Target, a DUF4258 domain-containing protein: MPVVITEHARKRLNQKRQENISTSDIIEAASGIPGHIPSATRFRGFVAKSGRVFDIVAKDIPGRRLVVTVIGK

Starting nanobody (VHH): EVQLVESGGGVVQPGGSLRLSCAASGFTSSLGIDYWYRQAAGIERELIASIDDDGDTDYVDSVKGRFTISRDNSENTMYLQMNSLRAEDTGLYYCAREDWALFREELFGDDGFEYWGQGTLVTVSS

In silico complex, binder last:
């Protein structure tokens, strides 16, 4: 199932709170979530290549997993 | 109806303090992030502080140590305590909330789950 980063999530990724978190970090994190995500849900505690801890909000739609937003910790 | 209303702006001398409030109504969940932005004349709106649903905060360097974001969930109100105010802090201050429970896939590529207040003016006299 392909992961799609929404325009909103890309906007948040450009903010200071999300510095040193990359699109590849987000795709890897979302791809690793098991099961079906029927509603926008926060998943916690991913580690970027930089060492930054982050969470994502994700939701599944037919044929795709959307990353709704990203939260730097 | 979803609504955010800012208050507490005013005129203050350099070195002074103000406390801004952001009263929220019509939201059905606490899943999201609250933000403060400001906009000075002729400049793009700047994100200055955030507080997420875990209570974790973040600030831009220009306000760190001087401004404190907080939230009272029992009053559904967010605050910005501004201390040691400077002339460059003058501007229109907006609160915003990103509510993840309101995300809809037909709005893919849209910020339709982000809500804004009208703003409150802060003037720091030189």
């Amino acid at each position: 199932m392909p992961v799609v980063i929404t325009e909103h999530a890309r906007k948040r990724l450009n903010q200071k709170r999300q510095e040193n978190i990359s699109t590849s970090d987000i795709i890897e994190a979302a791809s690793g979530i098991p099961g079906h995500i029927p509603s926008a849900t926060r998943f916690r505690g991913f580690v970027a290549k930089s060492g930054r801890v982050f969470d994502i909000v994700a939701k599944d739609i037919p044929g795709r997993r959307l990353v709704v937003t990203v939260i730097g910790k | 109806e979803v609504q955010l209303v800012e208050s507490g702006g005013g005129v203050v001398q350099p070195g002074g303090s103000l406390r801004l409030s952001c009263a929220a109504s019509g939201f059905t969940s606490s899943l999201g992030i609250d933000y403060w932005y400001r906009q000075a004349a002729g400049i793009e709106r700047e994100l200055i502080a955030s507080i997420d649903d875990d209570g974790d905060t973040d600030y831009v360097d220009s306000v760190k140590g001087r401004f404190t974001i907080s939230r009272d969930n029992s009053e559904n109100t967010m605050y910005l305590q501004m201390n040691s105010l400077r002339a460059e802090d003058t501007g229109l201050y907006y609160c915003a909330r990103e509510d993840w429970a309101l995300f809809r896939e037909e709005l893919f590529g849209d910020d339709g789950f982000e809500y804004w207040g009208q703003g409150t003016l802060v003037t720091v006299s030189s």

The site combined a helix (H8, K11, R12), a loop (Q15, K16, R17) and strands carrying basic R42, R44 and K59 beside hydrophobic V57, I61, L66, V68 and I71. The binder's acidic CDR2 faced target R17, R42, R44 and K73, while CDR3 covered the helix and the hydrophobic strand surface.

All structures and binding effects described here were predicted, not measured. Numbering is sequential along each chain and follows no antibody scheme. The baseline means the best design at the time of each trial.

## Trial 1: Y35R

Y35R in CDR1 ranked worse than the starting design. The tyrosine had rested against target R12 and hydrogen-bonded to it. Arginine put a positive charge there instead, probably causing repulsion, and binder Y37 also lost its hydrogen bond to R12.

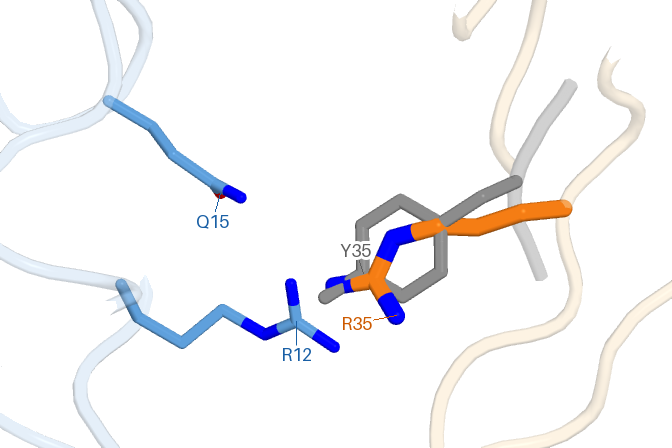
Y35R near target R12 and Q15, with the old side chain gray, the new one orange and target residues blue. Each close-up shows one of several predicted models, with close polar atoms joined by dashes; only those that persist from model to model count as bonds in the text.

## Trial 2: E105P/L107D/F108E

The CDR3 changes E105P/L107D/F108E ranked level with the baseline and were not kept. Proline gave up a salt bridge to target K59 but lay against K59 and I61. Position 107 stayed unengaged, and E108 lost the phenylalanine's packing against target V4 and L66, at no apparent net cost.

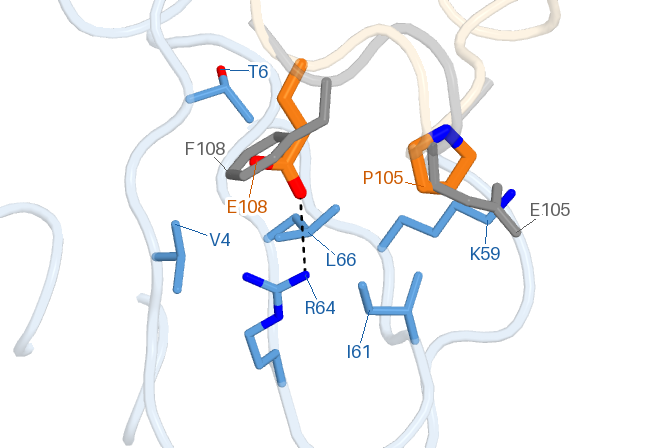
E105P/F108E with target V4, T6, K59, I61, R64 and L66.

## Trial 3: D54E/E98D

D54E/E98D left the ranking about the same, so the baseline stood. In CDR2, E54 lost a salt bridge to target R42 but escaped the like charge of target D55. In CDR3, the shorter D98 no longer reached target T69, yet kept the hydrogen bond to H8 and the salt bridge to R12.

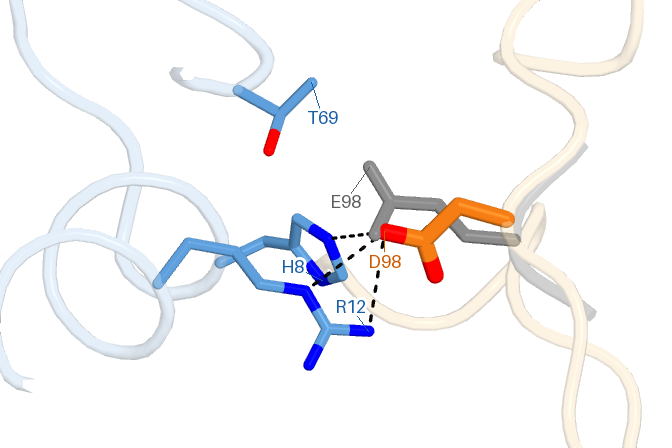
E98D with target H8, R12 and T69.

## Trial 4: E98I/E105L/F113Q

With E98I/E105L/F113Q, the design ranked worse. Hydrophobic replacements at 98 and 105 removed salt bridges to target R12 and K59, while Q113 lost the ring's contacts with target H8 and V68. Lost charge pairing, lost aromatic packing or both could have been responsible.

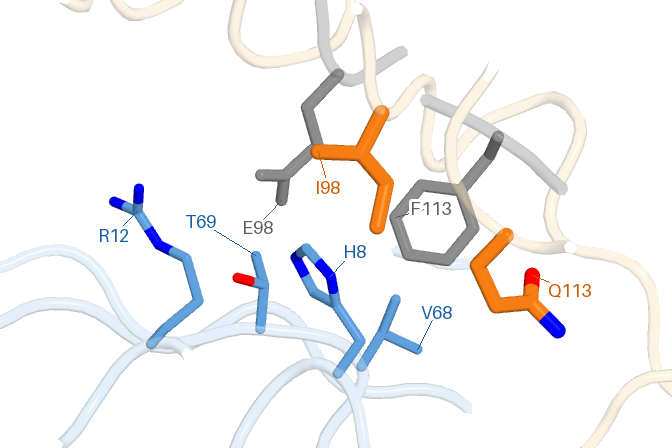
E98I/F113Q with target H8, R12, V68 and T69.

## Trial 5: F108E

F108E alone ranked about even with the baseline and was set aside. Contact with target V4 and L66 disappeared, suggesting that this phenylalanine added little to predicted binding.

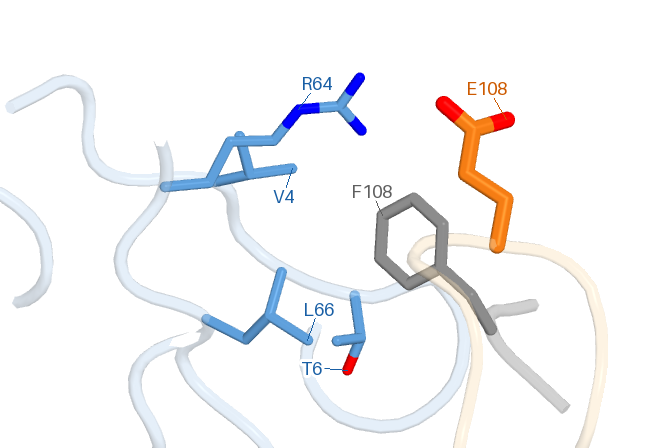
F108E with target V4, T6, R64 and L66.

## Trial 6: E98D/E105P

E98D/E105P ranked better and became the baseline. D98 retained the links to target H8 and R12, while P105 lost the K59 salt bridge and only grazed L66. Binder F103, D110 and E114 gained packing against target A40, T6 and H8, respectively, although binder D111 lost its polar contacts. CDR3 may have settled more favorably, but both changes had appeared in neutral combinations and neither could be credited alone.

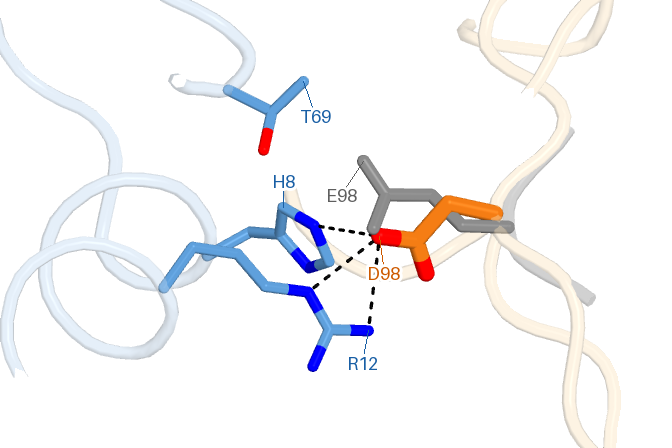
E98D beside target H8, R12 and T69.

## Trial 7: D52A/D58N/F113S

D52A/D58N/F113S ranked far worse. Binder D52 had formed salt bridges with target R17, R42 and K73, D58 had rested against R17, and F113 had covered H8 and V68. The variant could not be placed reliably on the target, plausibly because CDR2 charge and CDR3 packing were removed together.

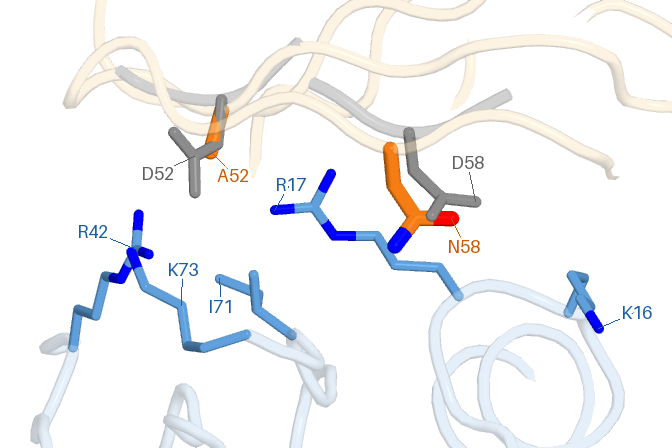
D52A/D58N with target K16, R17, R42, I71 and K73.

## Trial 8: D58E/D98A/D111E

The combination D58E/D98A/D111E ranked worse. E58 stayed against target R17, and the longer E111 reached target K11 with a salt bridge. Alanine at 98, however, could not keep the polar links to target H8 and R12, a loss that may have outweighed the gain.

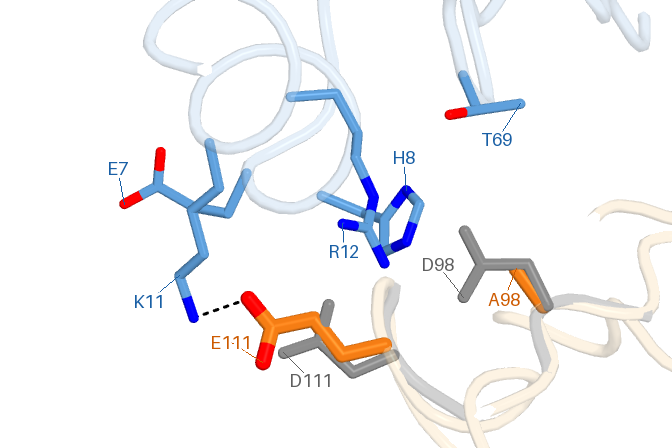
D98A/D111E with target E7, H8, K11, R12 and T69.

## Trial 9: L107D

L107D made no real difference to the ranking, and the baseline was retained. Neither side chain engaged the target consistently, which probably explains why this position tolerated a charge.

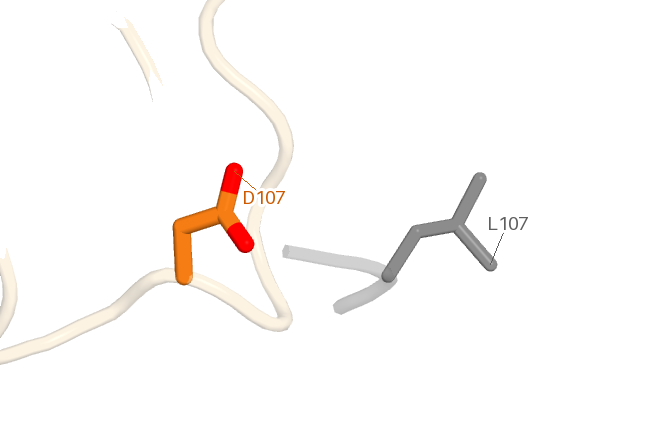
L107D, with the old binder laid onto the new pose and no target residue near enough to draw.

## Trial 10: D98W/D111Y

D98W/D111Y ranked far below the baseline. W98 still hydrogen-bonded to target H8 and added packing against V68 and T69, while Y111 met target E7. Target R12, though, lost its salt bridge from position 98 and its hydrogen bond from binder Y37. Extra aromatic surface apparently could not replace polar partners for this arginine.

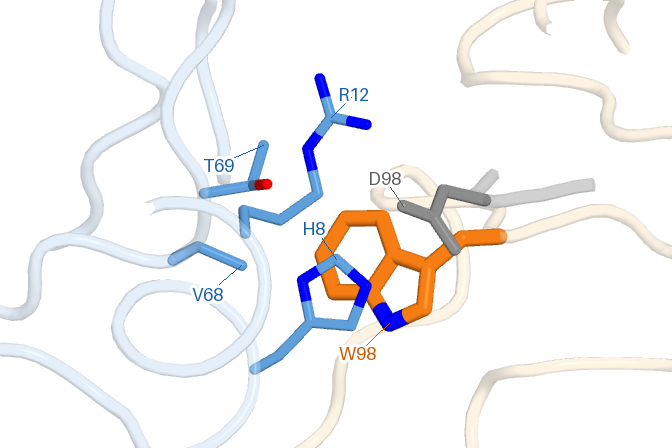
D98W with target H8, R12, V68 and T69.

## Trial 11: D52N/W100F/E114N

The design carrying D52N/W100F/E114N ranked far worse. It neutralized the acid at 52, which had paired with target R17, R42 and K73, and the one at 114, which had paired with K11. It also shrank the ring spanning target A40, R42, V57, T69 and I71. No dependable binding arrangement emerged, and the effects could not be separated.

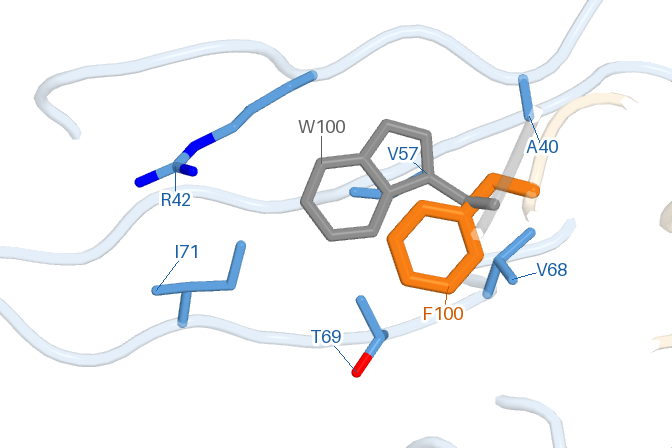
W100F with target A40, R42, V57, V68, T69 and I71.

## Trial 12: G32A/L107D/F108E

G32A/L107D/F108E ranked better, and all three changes were carried forward. None of these positions held a lasting target contact before or after. Elsewhere, binder Y59 gained a backbone hydrogen bond to target K16, and P105 settled against target I61. Alanine may have restrained CDR1, or the acids may have suited the basic site, but direct contacts did not explain the gain and G32A was never tried alone.

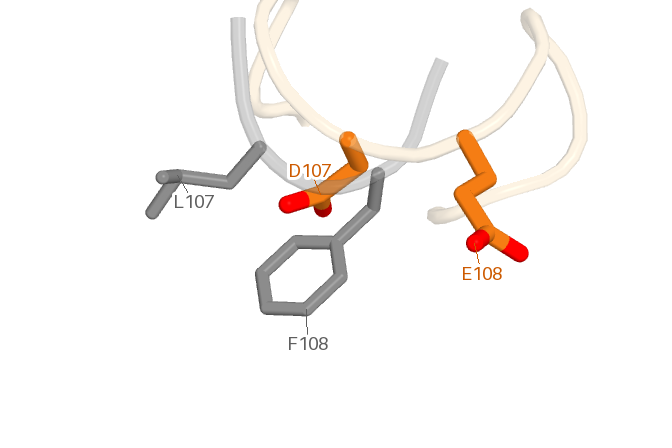
L107D/F108E, with no target residue near enough to draw.

## Trial 13: P105W

P105W ranked better and joined the baseline. Proline had touched target K59 and I61, whereas tryptophan lay across I61 and L66. Its broad ring probably covered this hydrophobic strand surface more fully.

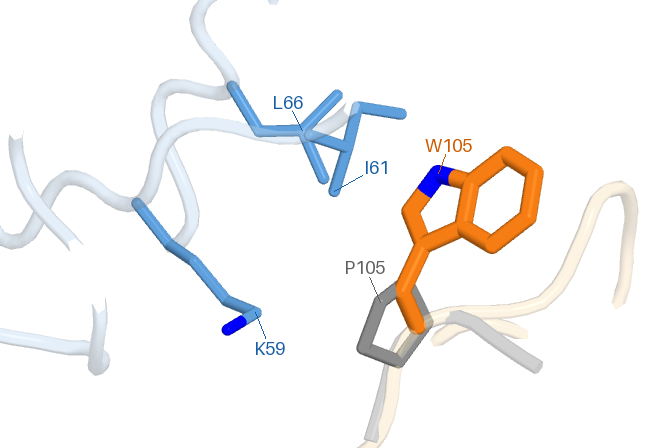
P105W with target K59, I61 and L66.

## Trial 14: W105H/F113Y/E114Y

W105H/F113Y/E114Y ranked much worse. H105 lost target I61, Y113 lost V68, and Y114 could not keep the salt bridges to K11 and R12. The binder also shifted, and its Y35, Y37 and L47 lost contacts with target R12 or Q15, suggesting that the disturbance spread beyond CDR3.

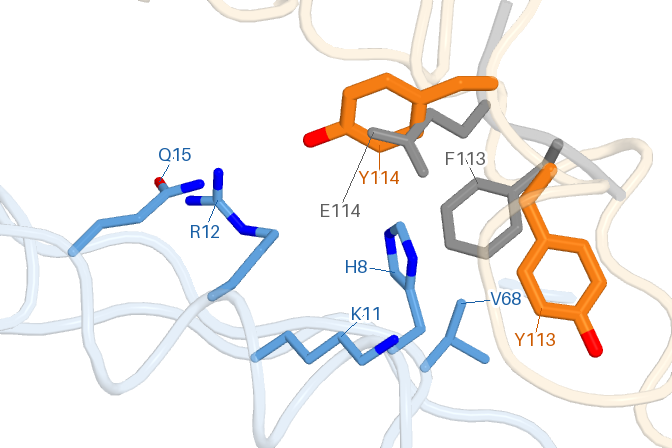
F113Y/E114Y with target H8, K11, R12, Q15 and V68.

## Trial 15: I33F/S50E

I33F/S50E, in CDR1 and CDR2, ranked far worse. F33 pressed against target I71, and E50 replaced a hydrogen bond to target R17 with salt bridges to R12 and R17. Binder Y35 and Y37 both lost their hydrogen bonds to R12, so the larger side chains may have crowded an existing network.

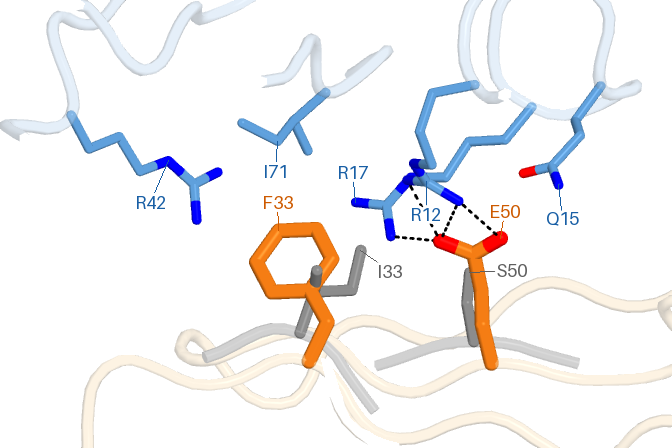
I33F/S50E with target R12, Q15, R17, R42 and I71.

## Trial 16: I51Q/D52K/D53Q

With I51Q/D52K/D53Q, the design ranked far worse. Binder I51 had only brushed target R17, but D52 had paired with R17 and R42, and D53 with R42 and R44. The variant's placement was too uncertain to assign contacts. Removing those acids and introducing lysine among arginines probably replaced attraction with repulsion.

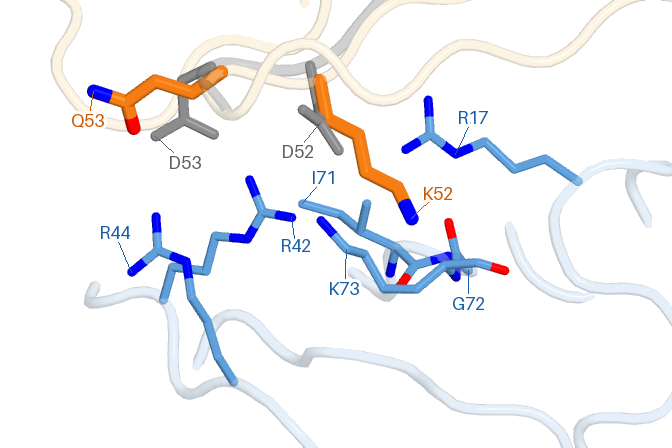
D52K/D53Q laid onto the earlier design's pose, with target R17, R42, R44, I71 and K73.

## Trial 17: I33W

On its own, I33W ranked far worse. Isoleucine had only skimmed target R17 and I71. Tryptophan made fuller contact with I71, but binder W100 lost that residue, and binder D58 and Y59 lost their links to target K16. Bulk at 33 seemed to disturb other contacts, consistent with the earlier I33F combination.

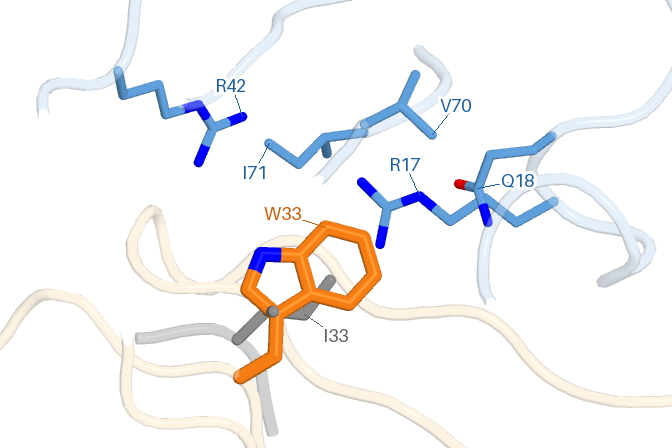
I33W with target R17, Q18, R42, V70 and I71.

## The resulting design

The best design came from trial 13. It carried G32A/E98D/E105W/L107D/F108E relative to the start, ranked far better than it, and had a confidently predicted interface.

Final sequence: EVQLVESGGGVVQPGGSLRLSCAASGFTSSLAIDYWYRQAAGIERELIASIDDDGDTDYVDSVKGRFTISRDNSENTMYLQMNSLRAEDTGLYYCARDDWALFRWEDEGDDGFEYWGQGTLVTVSS

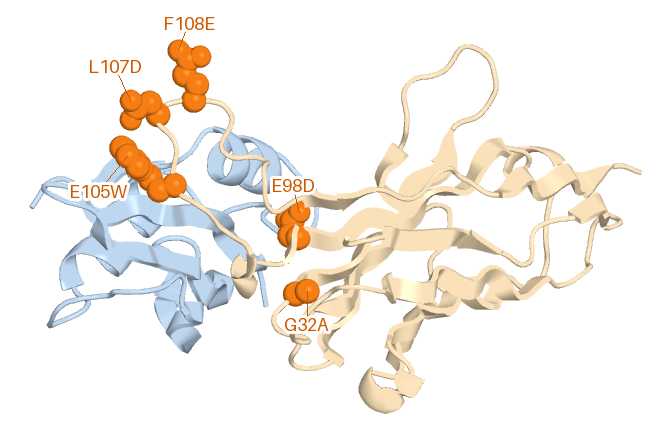
The final complex, with the target pale blue, the binder pale orange and side chains that differ from the start as orange spheres.

## What this target wants

The predictions favored acids facing the target's basic residues. Binder D52, D53, D54 and D56 served the R17, R42, R44 and K73 cluster, while an acid at 98 and E114 served H8, K11 and R12 on the helix. Binder Y35 and Y37 hydrogen-bonded to target R12, and small, polar S50 to R17.

Over the hydrophobic strands, they favored aromatic side chains: binder W100, F103, W105 and F113. Only W105 was supported by an isolated change, and F103 was never varied. Positions 107 and 108 tolerated acids.

The predictions argued against arginine at 35 and a bulky ring at 33. Combinations that removed the acid at 52, 98 or 114, or replaced F113, also consistently ranked worse. New contacts were a poor trade whenever the binder's hydrogen bonds to target R12 were lost in exchange.